# A helical minibinder against a Corynebacterium RusA endonuclease

The binder covered one face of a β-sheet and the loops beside it, with a target helix at the edge of the site. This surface belonged to a RusA family crossover junction endodeoxyribonuclease from Corynebacterium, and the 66-residue minibinder met it with two helices.

Target sequence: MTEPPISFFTEGKPAPQGSKNAYKCGNRVLLVEASKKLPAWRTAVKNEASQHIHTPQQGPISLTLTFHLPRPKTLPKKIIHMIKKPDLDKLIRSTCDALTGVAYIDDNQINQITAQKIYTPKGTPPGCHITINRTPEPTRR

Starting binder sequence: NEIERTKAALARALREQFEAYTHYYSLVLIIRNASDEAIDRAERTHQFLYRRIRFLRKRLRRLEAQ

Predicted starting complex, target first:
């Protein structure tokens, strides 16, 4: 019996993780996350995921992530593909970190990710459509 | 009862929304020649479902708070 996937949409402005600004503080260099929207995005993902998942899963996890990013009003309608910052891989990182402790115990459980970014459909909020598939642990005999 | 009918309506709208996302993604990520009209129609479907789901969630919260 295959468990159904868990799917939900998290509203918010997806924020990249891993882009750091360097600041000199005395003899040391501090690396600080460049995106000030990162904490709010992580909180939005955790809060929405918690409504659908009550116990973190163990075992292999497959994720599908579709980021809906704001479309500028001046962008010509013919432009379909979102190929501007933020970088897709950094959006994946922030979102996977936010799901840790909620959807799964450790992000090393993720053995497959499918991800894309698009401009938000007109008249709908930005965010991320998240689908989580859980693969049953095989029974050894 | 009204709570159960609202839950059923919300579940249907969420299934329709999932299908609408899948359709929209095919138009903007996969199909090379999707027409402007097809994309516009898919966007209108998303707008409708977004509003309906928000309405049904607000209704359910109100009913369950009584």
């Amino acid at each position: 019996m295959t468990e159904p996937p868990i799917s939900f949409f998290t509203e918010g402005k997806p924020a990249p993780q891993g882009s750091k600004n360097a600041y000199k503080c005395g003899n040391r260099v501090l690396l600080v996350e460049a995106s000030k929207k990162l904490p709010a995005w992580r909180t939005a993902v955790k809060n929405e995921a918690s409504q659908h998942i009550h116990t973190p899963q163990q075992g292999p996890i497959s994720l599908t992530l579709t980021f809906h990013l704001p479309r500028p009003k001046t962008l010509p309608k013919k432009i379909i593909h979102m190929i501007k910052k933020p970088d897709l891989d950094k959006l994946i990182r922030s979102t996977c970190d936010a799901l840790t402790g909620v959807a799964y115990i450790d992000d090393n459980q993720i053995n497959q990710i499918t991800a894309q970014k698009i401009y938000t459909p007109k008249g709908t909020p930005p965010g991320c459509h998240i689908t989580i598939n859980r693969t049953p642990e095989p029974t050894r005999r | 009862n009204e709570i159960e009918r609202t839950k059923a309506a919300l579940a249907r709208a969420l299934r329709e929304q999932f299908e609408a996302y899948t359709h929209y993604y095919s138009l903007v990520l996969i199909i090379r020649n999707a027409s402007d009209e097809a994309i516009d129609r898919a966007e209108r479907t998303h707008q409708f479902l977004y509003r309906r789901i928000r309405f049904l969630r607000k209704r359910l919260r109100r009913l369950e708070a009584q």

All structures and effects on binding were computed, not measured, and may be mistaken.

At the start, binder helix 1 laid F18, Y21, Y24, Y25 and L29 across the sheet. Helix 2 ran along the target loop from P121 to P125, touching it through binder E43, Q47 and Y50. A script chose the changes, and each variant was made from and compared with the parent, the best design up to that point.

## The proline loop and the middle of the sheet

H46L replaced a helix 2 histidine that only grazed target T124. The change was predicted to improve binding and was carried forward. L46 rested against target P121, probably because a compact aliphatic side chain suited the nonpolar proline ring better than a polar imidazole did.

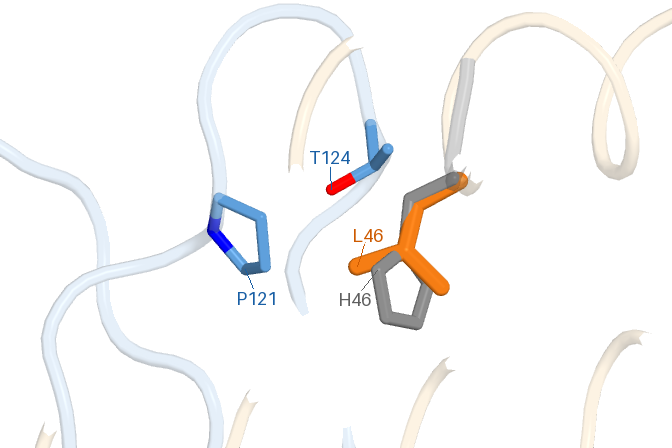
H46L beside target P121 and T124, with the old side chain in gray, the new one in orange and target residues in blue. Here and below, any dashes link polar atoms that lie close in one sampled model; some don't hold up in repeat predictions, and the text doesn't count them.

Y25N changed a helix 1 tyrosine that lay against target T66, H68, I118 and H129 and hydrogen-bonded to both histidines. The variant was predicted to bind far more weakly. N25 hardly reached those residues, and a new salt bridge from binder R57 to target E48 did not compensate. Asparagine was apparently too short to replace either the ring or its hydroxyl.

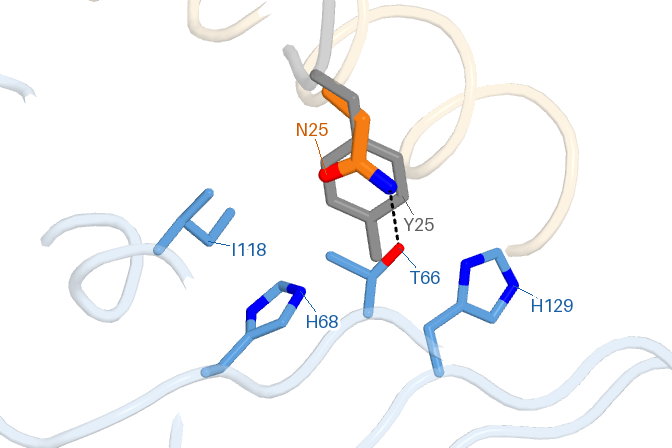
Y25N among target T66, H68, I118 and H129.

E43I and L46Q came together on helix 2. Both old residues contacted target P121, and E43 also lay along target K122 and hydrogen-bonded to its backbone. The pair was predicted to impair binding severely. I43 kept the packing but could not form the bond, while Q46 merely brushed target P121 and T124. Either loss could have loosened the hold on the loop.

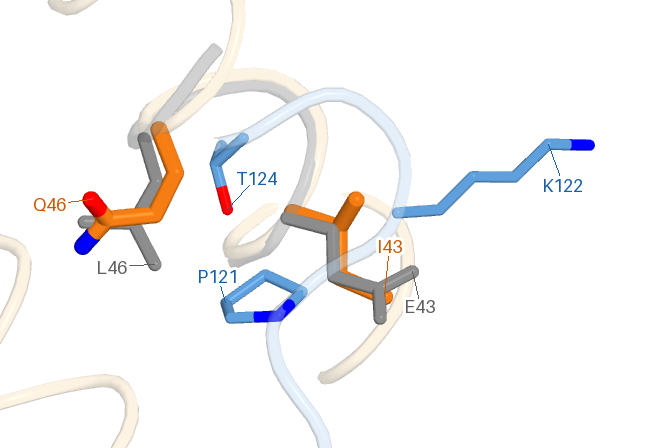
E43I and L46Q with target P121, K122 and T124.

Y25R and E43R put arginines in place of the tyrosine on the target's histidine pair and the glutamate bonded to target K122. Binding was predicted to diminish greatly, and the binder could not be placed reliably. Disturbing the contacts of both helices at once may have been the cause.

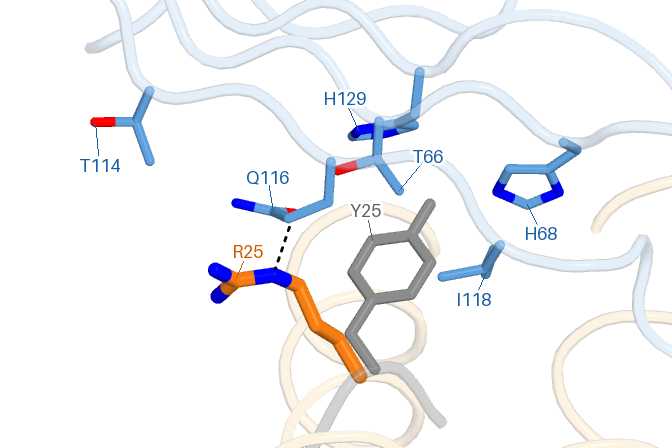
Y25R with target T66, H68, T114, Q116, I118 and H129.

T22R altered a helix 1 position that had no lasting contact with the target. It was predicted to be tolerated, with binding about unchanged, and the parent was kept. R22 found no steady partner either, which suggested that the position lay outside the working interface.

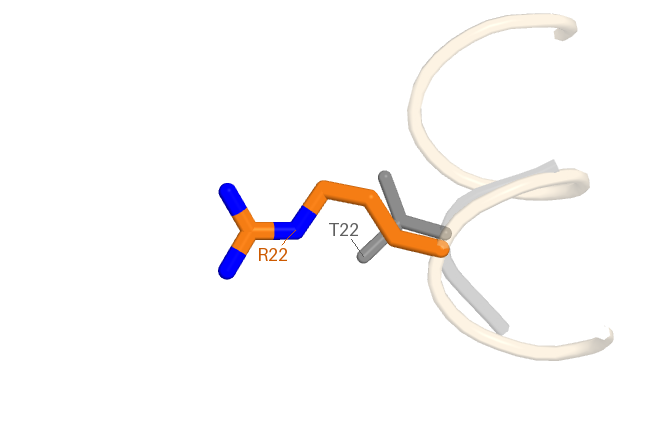
T22R, with no target residue near enough to draw.

Y25R was next paired with Y50L, replacing the tyrosine on target H68 and H129 and a helix 2 tyrosine on target P125. This variant was predicted to bind more weakly. L50 still met P125, while R25 traded the tyrosine's contacts for hydrogen bonds to target T66 and Q116. Binder Y24 came off target I118 and binder Q47 stopped packing against target K122, although binder R57 reached target E48. The new polar links seemed a poor substitute for a ring seated on the sheet.

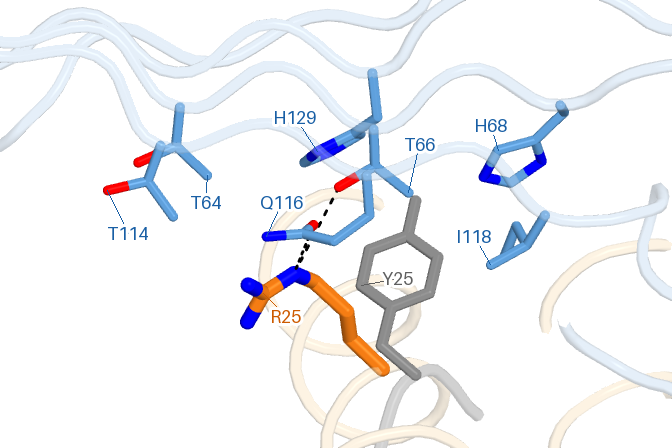
Y25R near target T66, H68, Q116, I118 and H129.

## The loops flanking the sheet

D40E and E43D exchanged the lengths of two helix 2 acids. D40 had formed a salt bridge with target K77, and E43 had held target P121 and K122. The exchange was predicted to be very damaging. E40 paired with target K122 instead, and D43 kept the glutamate's contacts. Elsewhere, binder V28 left target I80 and binder R57 bridged to target E48. Release of the loop bearing K77 and I80 may have contributed, but the contacts did not clearly explain so large an effect.

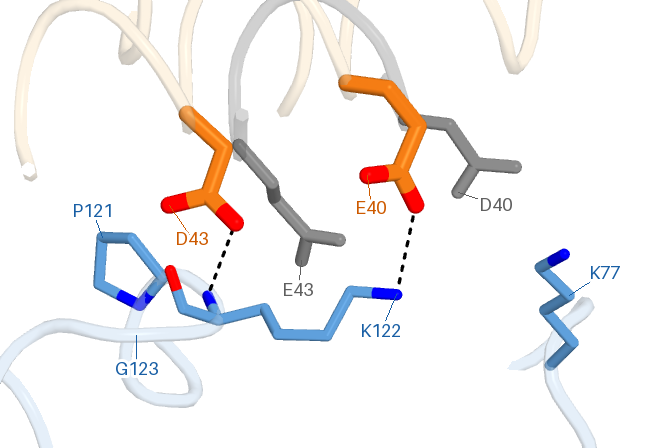
D40E and E43D with target K77, P121, K122 and G123.

L29Y and Q47D changed one residue on each helix. L29 had covered target Q116 and I118, while Q47 had touched target K122 and G123 and bonded to the K122 backbone. Together they were predicted to impair binding. Y29 reached target I80, H81 and I118 and bonded to the I80 backbone, whereas D47 kept only G123. Binder Y50 and R57 gained polar links to target E11 and E48. However, binder Y24 lost target I118, and Y25 shifted toward target Q116, giving up target T66 and its bond to H68. Those central losses plausibly outweighed the gains at the rim.

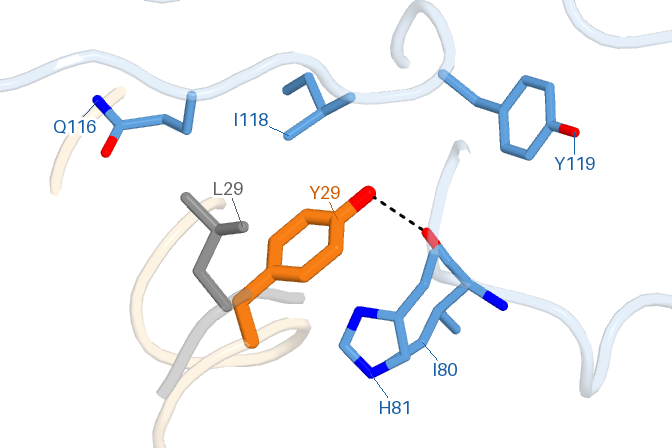
L29Y with target I80, H81, Q116, I118 and Y119.

L46E placed an acid where leucine had rested on target P121. This single change was predicted to diminish binding sharply, and no dependable bound arrangement emerged. A carboxylate pressed against proline would probably lose water without gaining a charged partner.

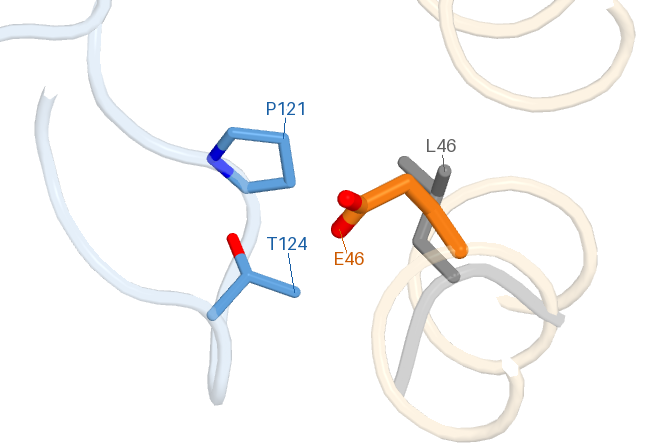
L46E, laid onto the parent's pose, beside target P121 and T124.

F18M and L46F replaced the helix 1 ring on target S7 and H129 and the leucine on target P121. The variant was predicted to bind much more weakly. M18 only skimmed S7 and H129, while F46 still contacted P121. Thinner packing on the sheet or excess bulk at the loop could have been responsible, and the two were not separated.

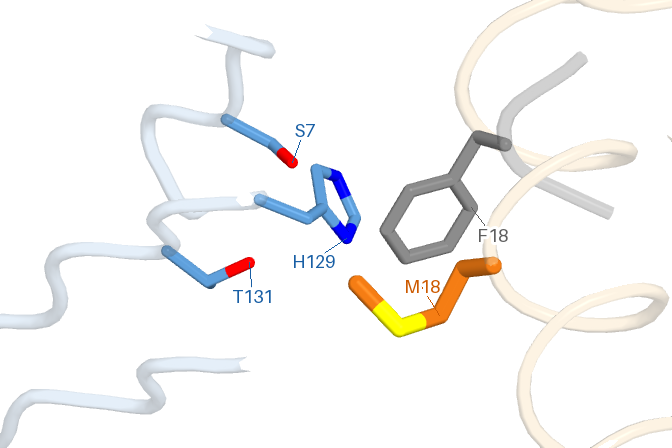
F18M with target S7, H129 and T131.

## Where the sheet meets the proline loop

Y24A removed a helix 1 ring that spanned target I118 on the sheet and P121 in the loop. The change was predicted to be highly damaging, and the binder's placement became uncertain. A methyl group presumably could not fill the space between those two nonpolar residues.

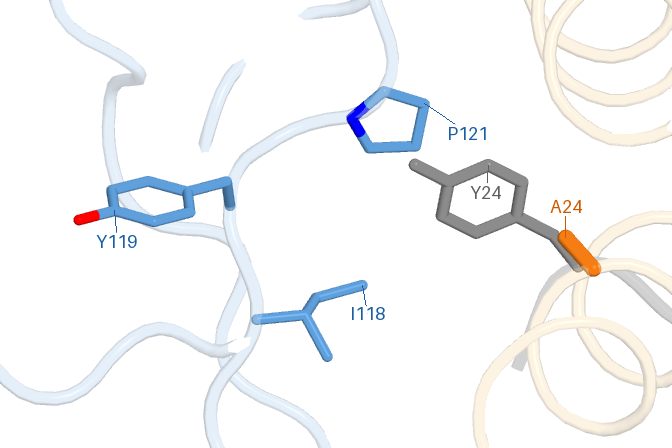
Y24A, laid onto the parent's pose, with target I118, Y119 and P121.

Y24S and E43R altered that same tyrosine and the glutamate on target P121 and K122. They were predicted to impair binding greatly, again leaving no trustworthy model of the complex. Given the alanine result, losing the ring may have been enough, so the cost of R43 itself stayed unknown.

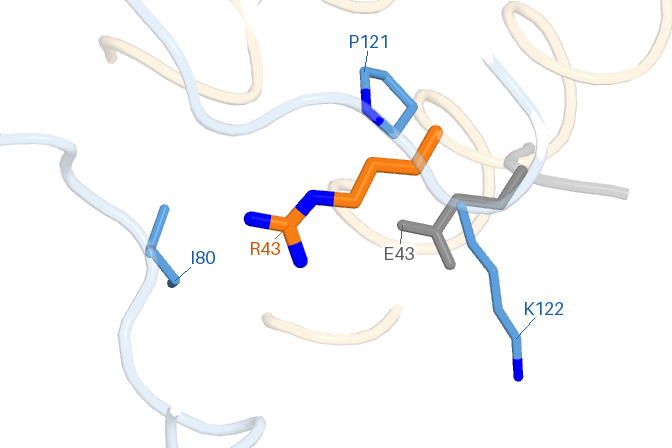
E43R with target I80, P121 and K122.

Q47F replaced the glutamine that lay along target K122 and G123 and bonded to the K122 backbone. The effect on binding was predicted to be roughly neutral, and the change was not kept. F47 contacted only G123, so the hydrogen bond from this position appeared dispensable, at least with a ring in its place.

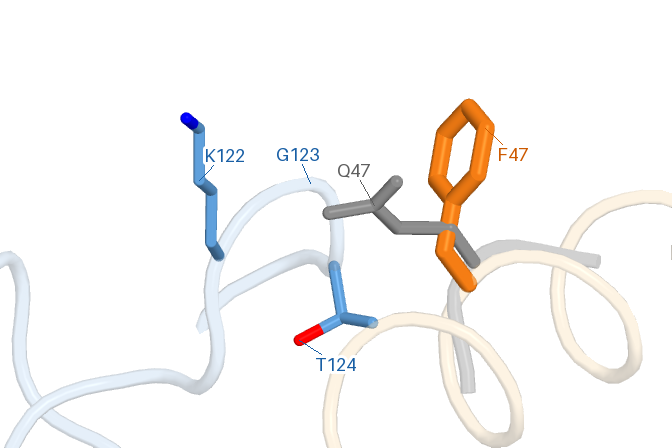
Q47F beside target K122, G123 and T124.

## The histidine pair and the neighboring helix

Y25Q and V28L changed the tyrosine bonded to target H68 and H129 and a helix 1 valine touching target I80. The variant was predicted to bind far more weakly. Its position on the target was too uncertain for contacts to be read, though the result fitted the idea that an amide could not stand in for this tyrosine.

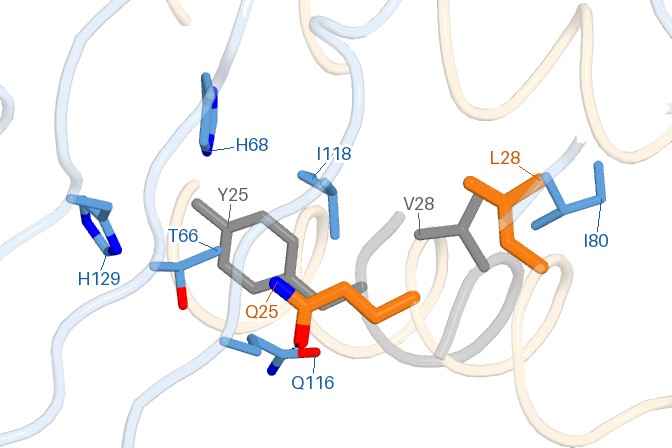
Y25Q and V28L with target T66, H68, I80, Q116, I118 and H129.

Y25W and L29Y enlarged both the residue on the target's histidine pair and the leucine on target Q116 and I118. The combination was predicted to diminish binding. W25 lay on Q116 and I118 with no bond to either histidine, and Y29 again reached target I80 and H81. Binder Y21 moved from target F9 to T66, binder Y24 lost target I118, and binder E43 lost target P121. Binder Y50 and R57 again linked to target E11 and E48. The larger rings seemed to have nudged the binder out of its seat.

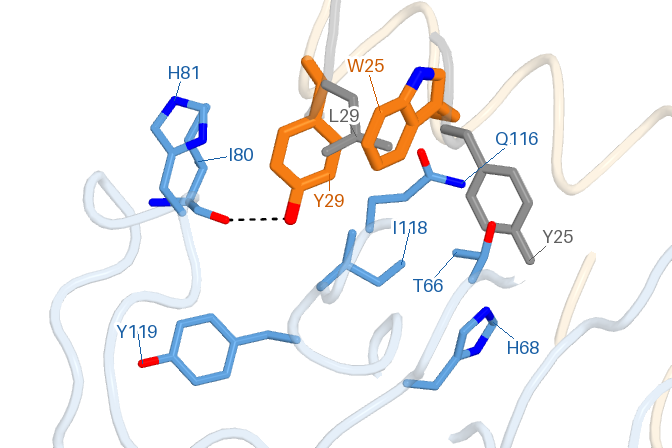
Y25W and L29Y with target T66, H68, I80, H81, Q116 and I118.

L14F and F18S lay one turn apart on helix 1. L14 had no stable contact, and F18 had covered target S7 and H129. The pair was predicted to boost binding, and this variant became the parent. F14 met H52 on the target helix, while S18 hydrogen-bonded to S7 and H129. Binder R57 engaged target E48 and Q51, as packing faded between binder V28 and target I80 and between binder Q47 and target K122. The gain may have come from the new ring contact, from matching serine to two polar partners, or from both.

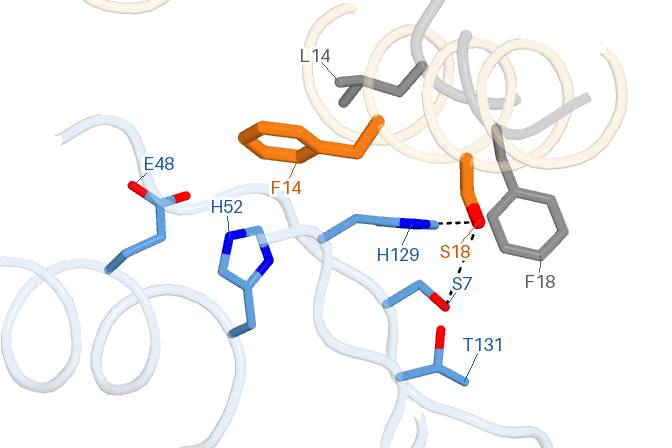
L14F and F18S with target S7, E48, H52, H129 and T131.

V28M and R57S replaced a valine that now only grazed target I80 and the helix 2 arginine that held target E48 by a salt bridge and Q51 by a hydrogen bond. These changes were predicted to be strongly damaging. M28 settled against I80, but S57 had no steady partner. Losing the links to the target helix was the likelier cause, although neither change was tested alone.

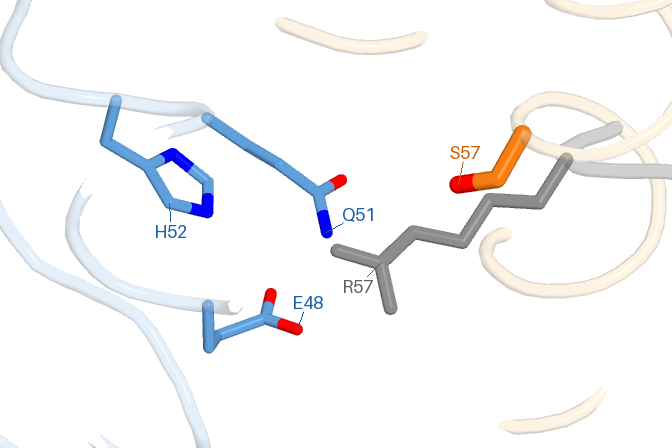
R57S with target E48, Q51 and H52.

Y25L and V28L put leucines in place of the tyrosine on the target's histidine pair and the valine near target I80. Binding was predicted to be much weaker. L28 contacted target I80 and I118, but L25 met only target Q116, and binder S18 lost its bond to target H129. Nonpolar bulk alone apparently did not satisfy this partly polar patch.

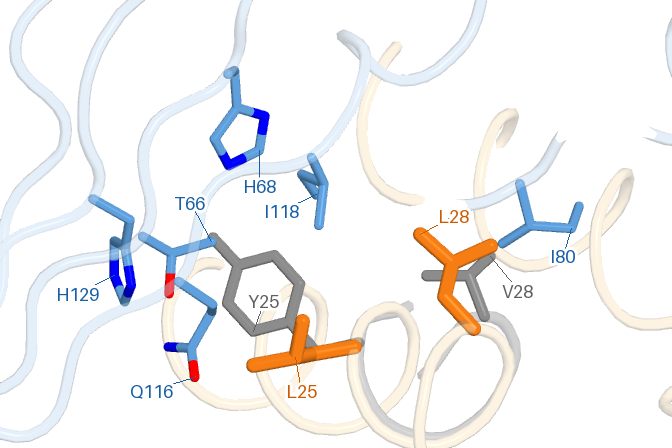
Y25L and V28L with target T66, H68, I80, Q116, I118 and H129.

## The strand carrying target F9 and E11

Y21L and Y50F changed a tyrosine on each helix. Y21 had lain against target F9, H68 and H129. In this parent, Y50 touched target E11 and P125 and hydrogen-bonded to E11. The variant was predicted to bind far more tightly, and both changes were kept. L21 retained F9 and H129, F50 spread across target F9, E11, T124 and P125, and binder R54 formed a salt bridge with E11. The smaller leucine may have made room for F50 to reach F9, and removing the hydroxyl at position 50 may have freed E11 for the arginine. Neither change could be credited alone.

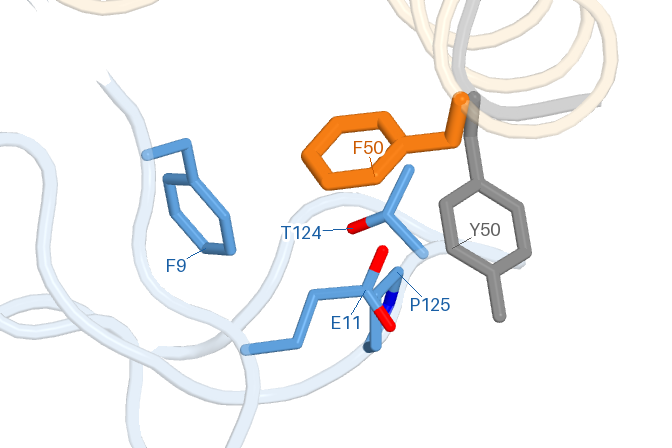
Y50F with target F9, E11, T124 and P125.

## The whole interface

The best design carried L14F, F18S, Y21L, H46L and Y50F. It was predicted to bind far more tightly than the starting design, and its interface was modelled with confidence.

Final binder sequence: NEIERTKAALARAFREQSEALTHYYSLVLIIRNASDEAIDRAERTLQFLFRRIRFLRKRLRRLEAQ

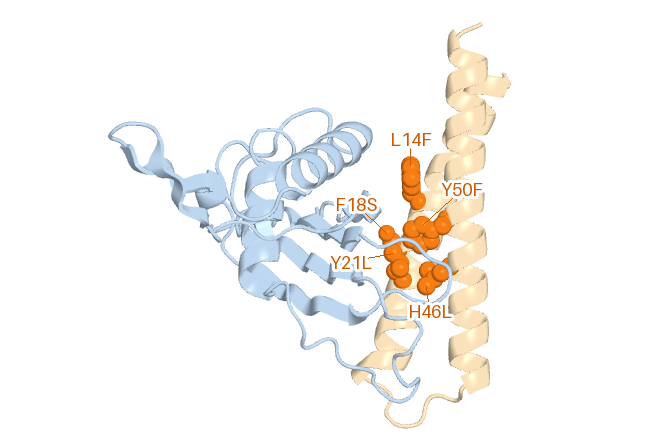
The final complex, with the target in pale blue, the binder in pale orange and the side chains that differ from the start as orange spheres.

On the sheet, the predictions favored tyrosines at binder positions 24 and 25, each supported by a single-change variant. Y24 spanned target I118 and P121, and Y25 combined ring packing with hydrogen bonds to target H68 and H129. At the proline loop they favored leucine at binder position 46, also tested alone, alongside binder E43 bonded to the backbone of target K122. Binder positions 22 and 47 each accepted a very different side chain.

The other preferences rested on paired changes. Leucines at binder positions 21 and 29 and phenylalanine at 50 supplied packing around the central tyrosines. Toward the target helix, the predictions favored an aromatic residue at 14 against target H52, together with a small hydrogen-bonding residue at 18 for target H129. Arginines at 54 and 57 complemented target E11 and E48.

The predictions disfavored a small residue at binder position 24, an acid at 46 and every variant that replaced Y25. Variants that replaced binder E43 or R57, or put tyrosine at 29, also fared worse, though always with a second change. Added contacts at the rim were favored only when the two central tyrosines kept their hold on the sheet.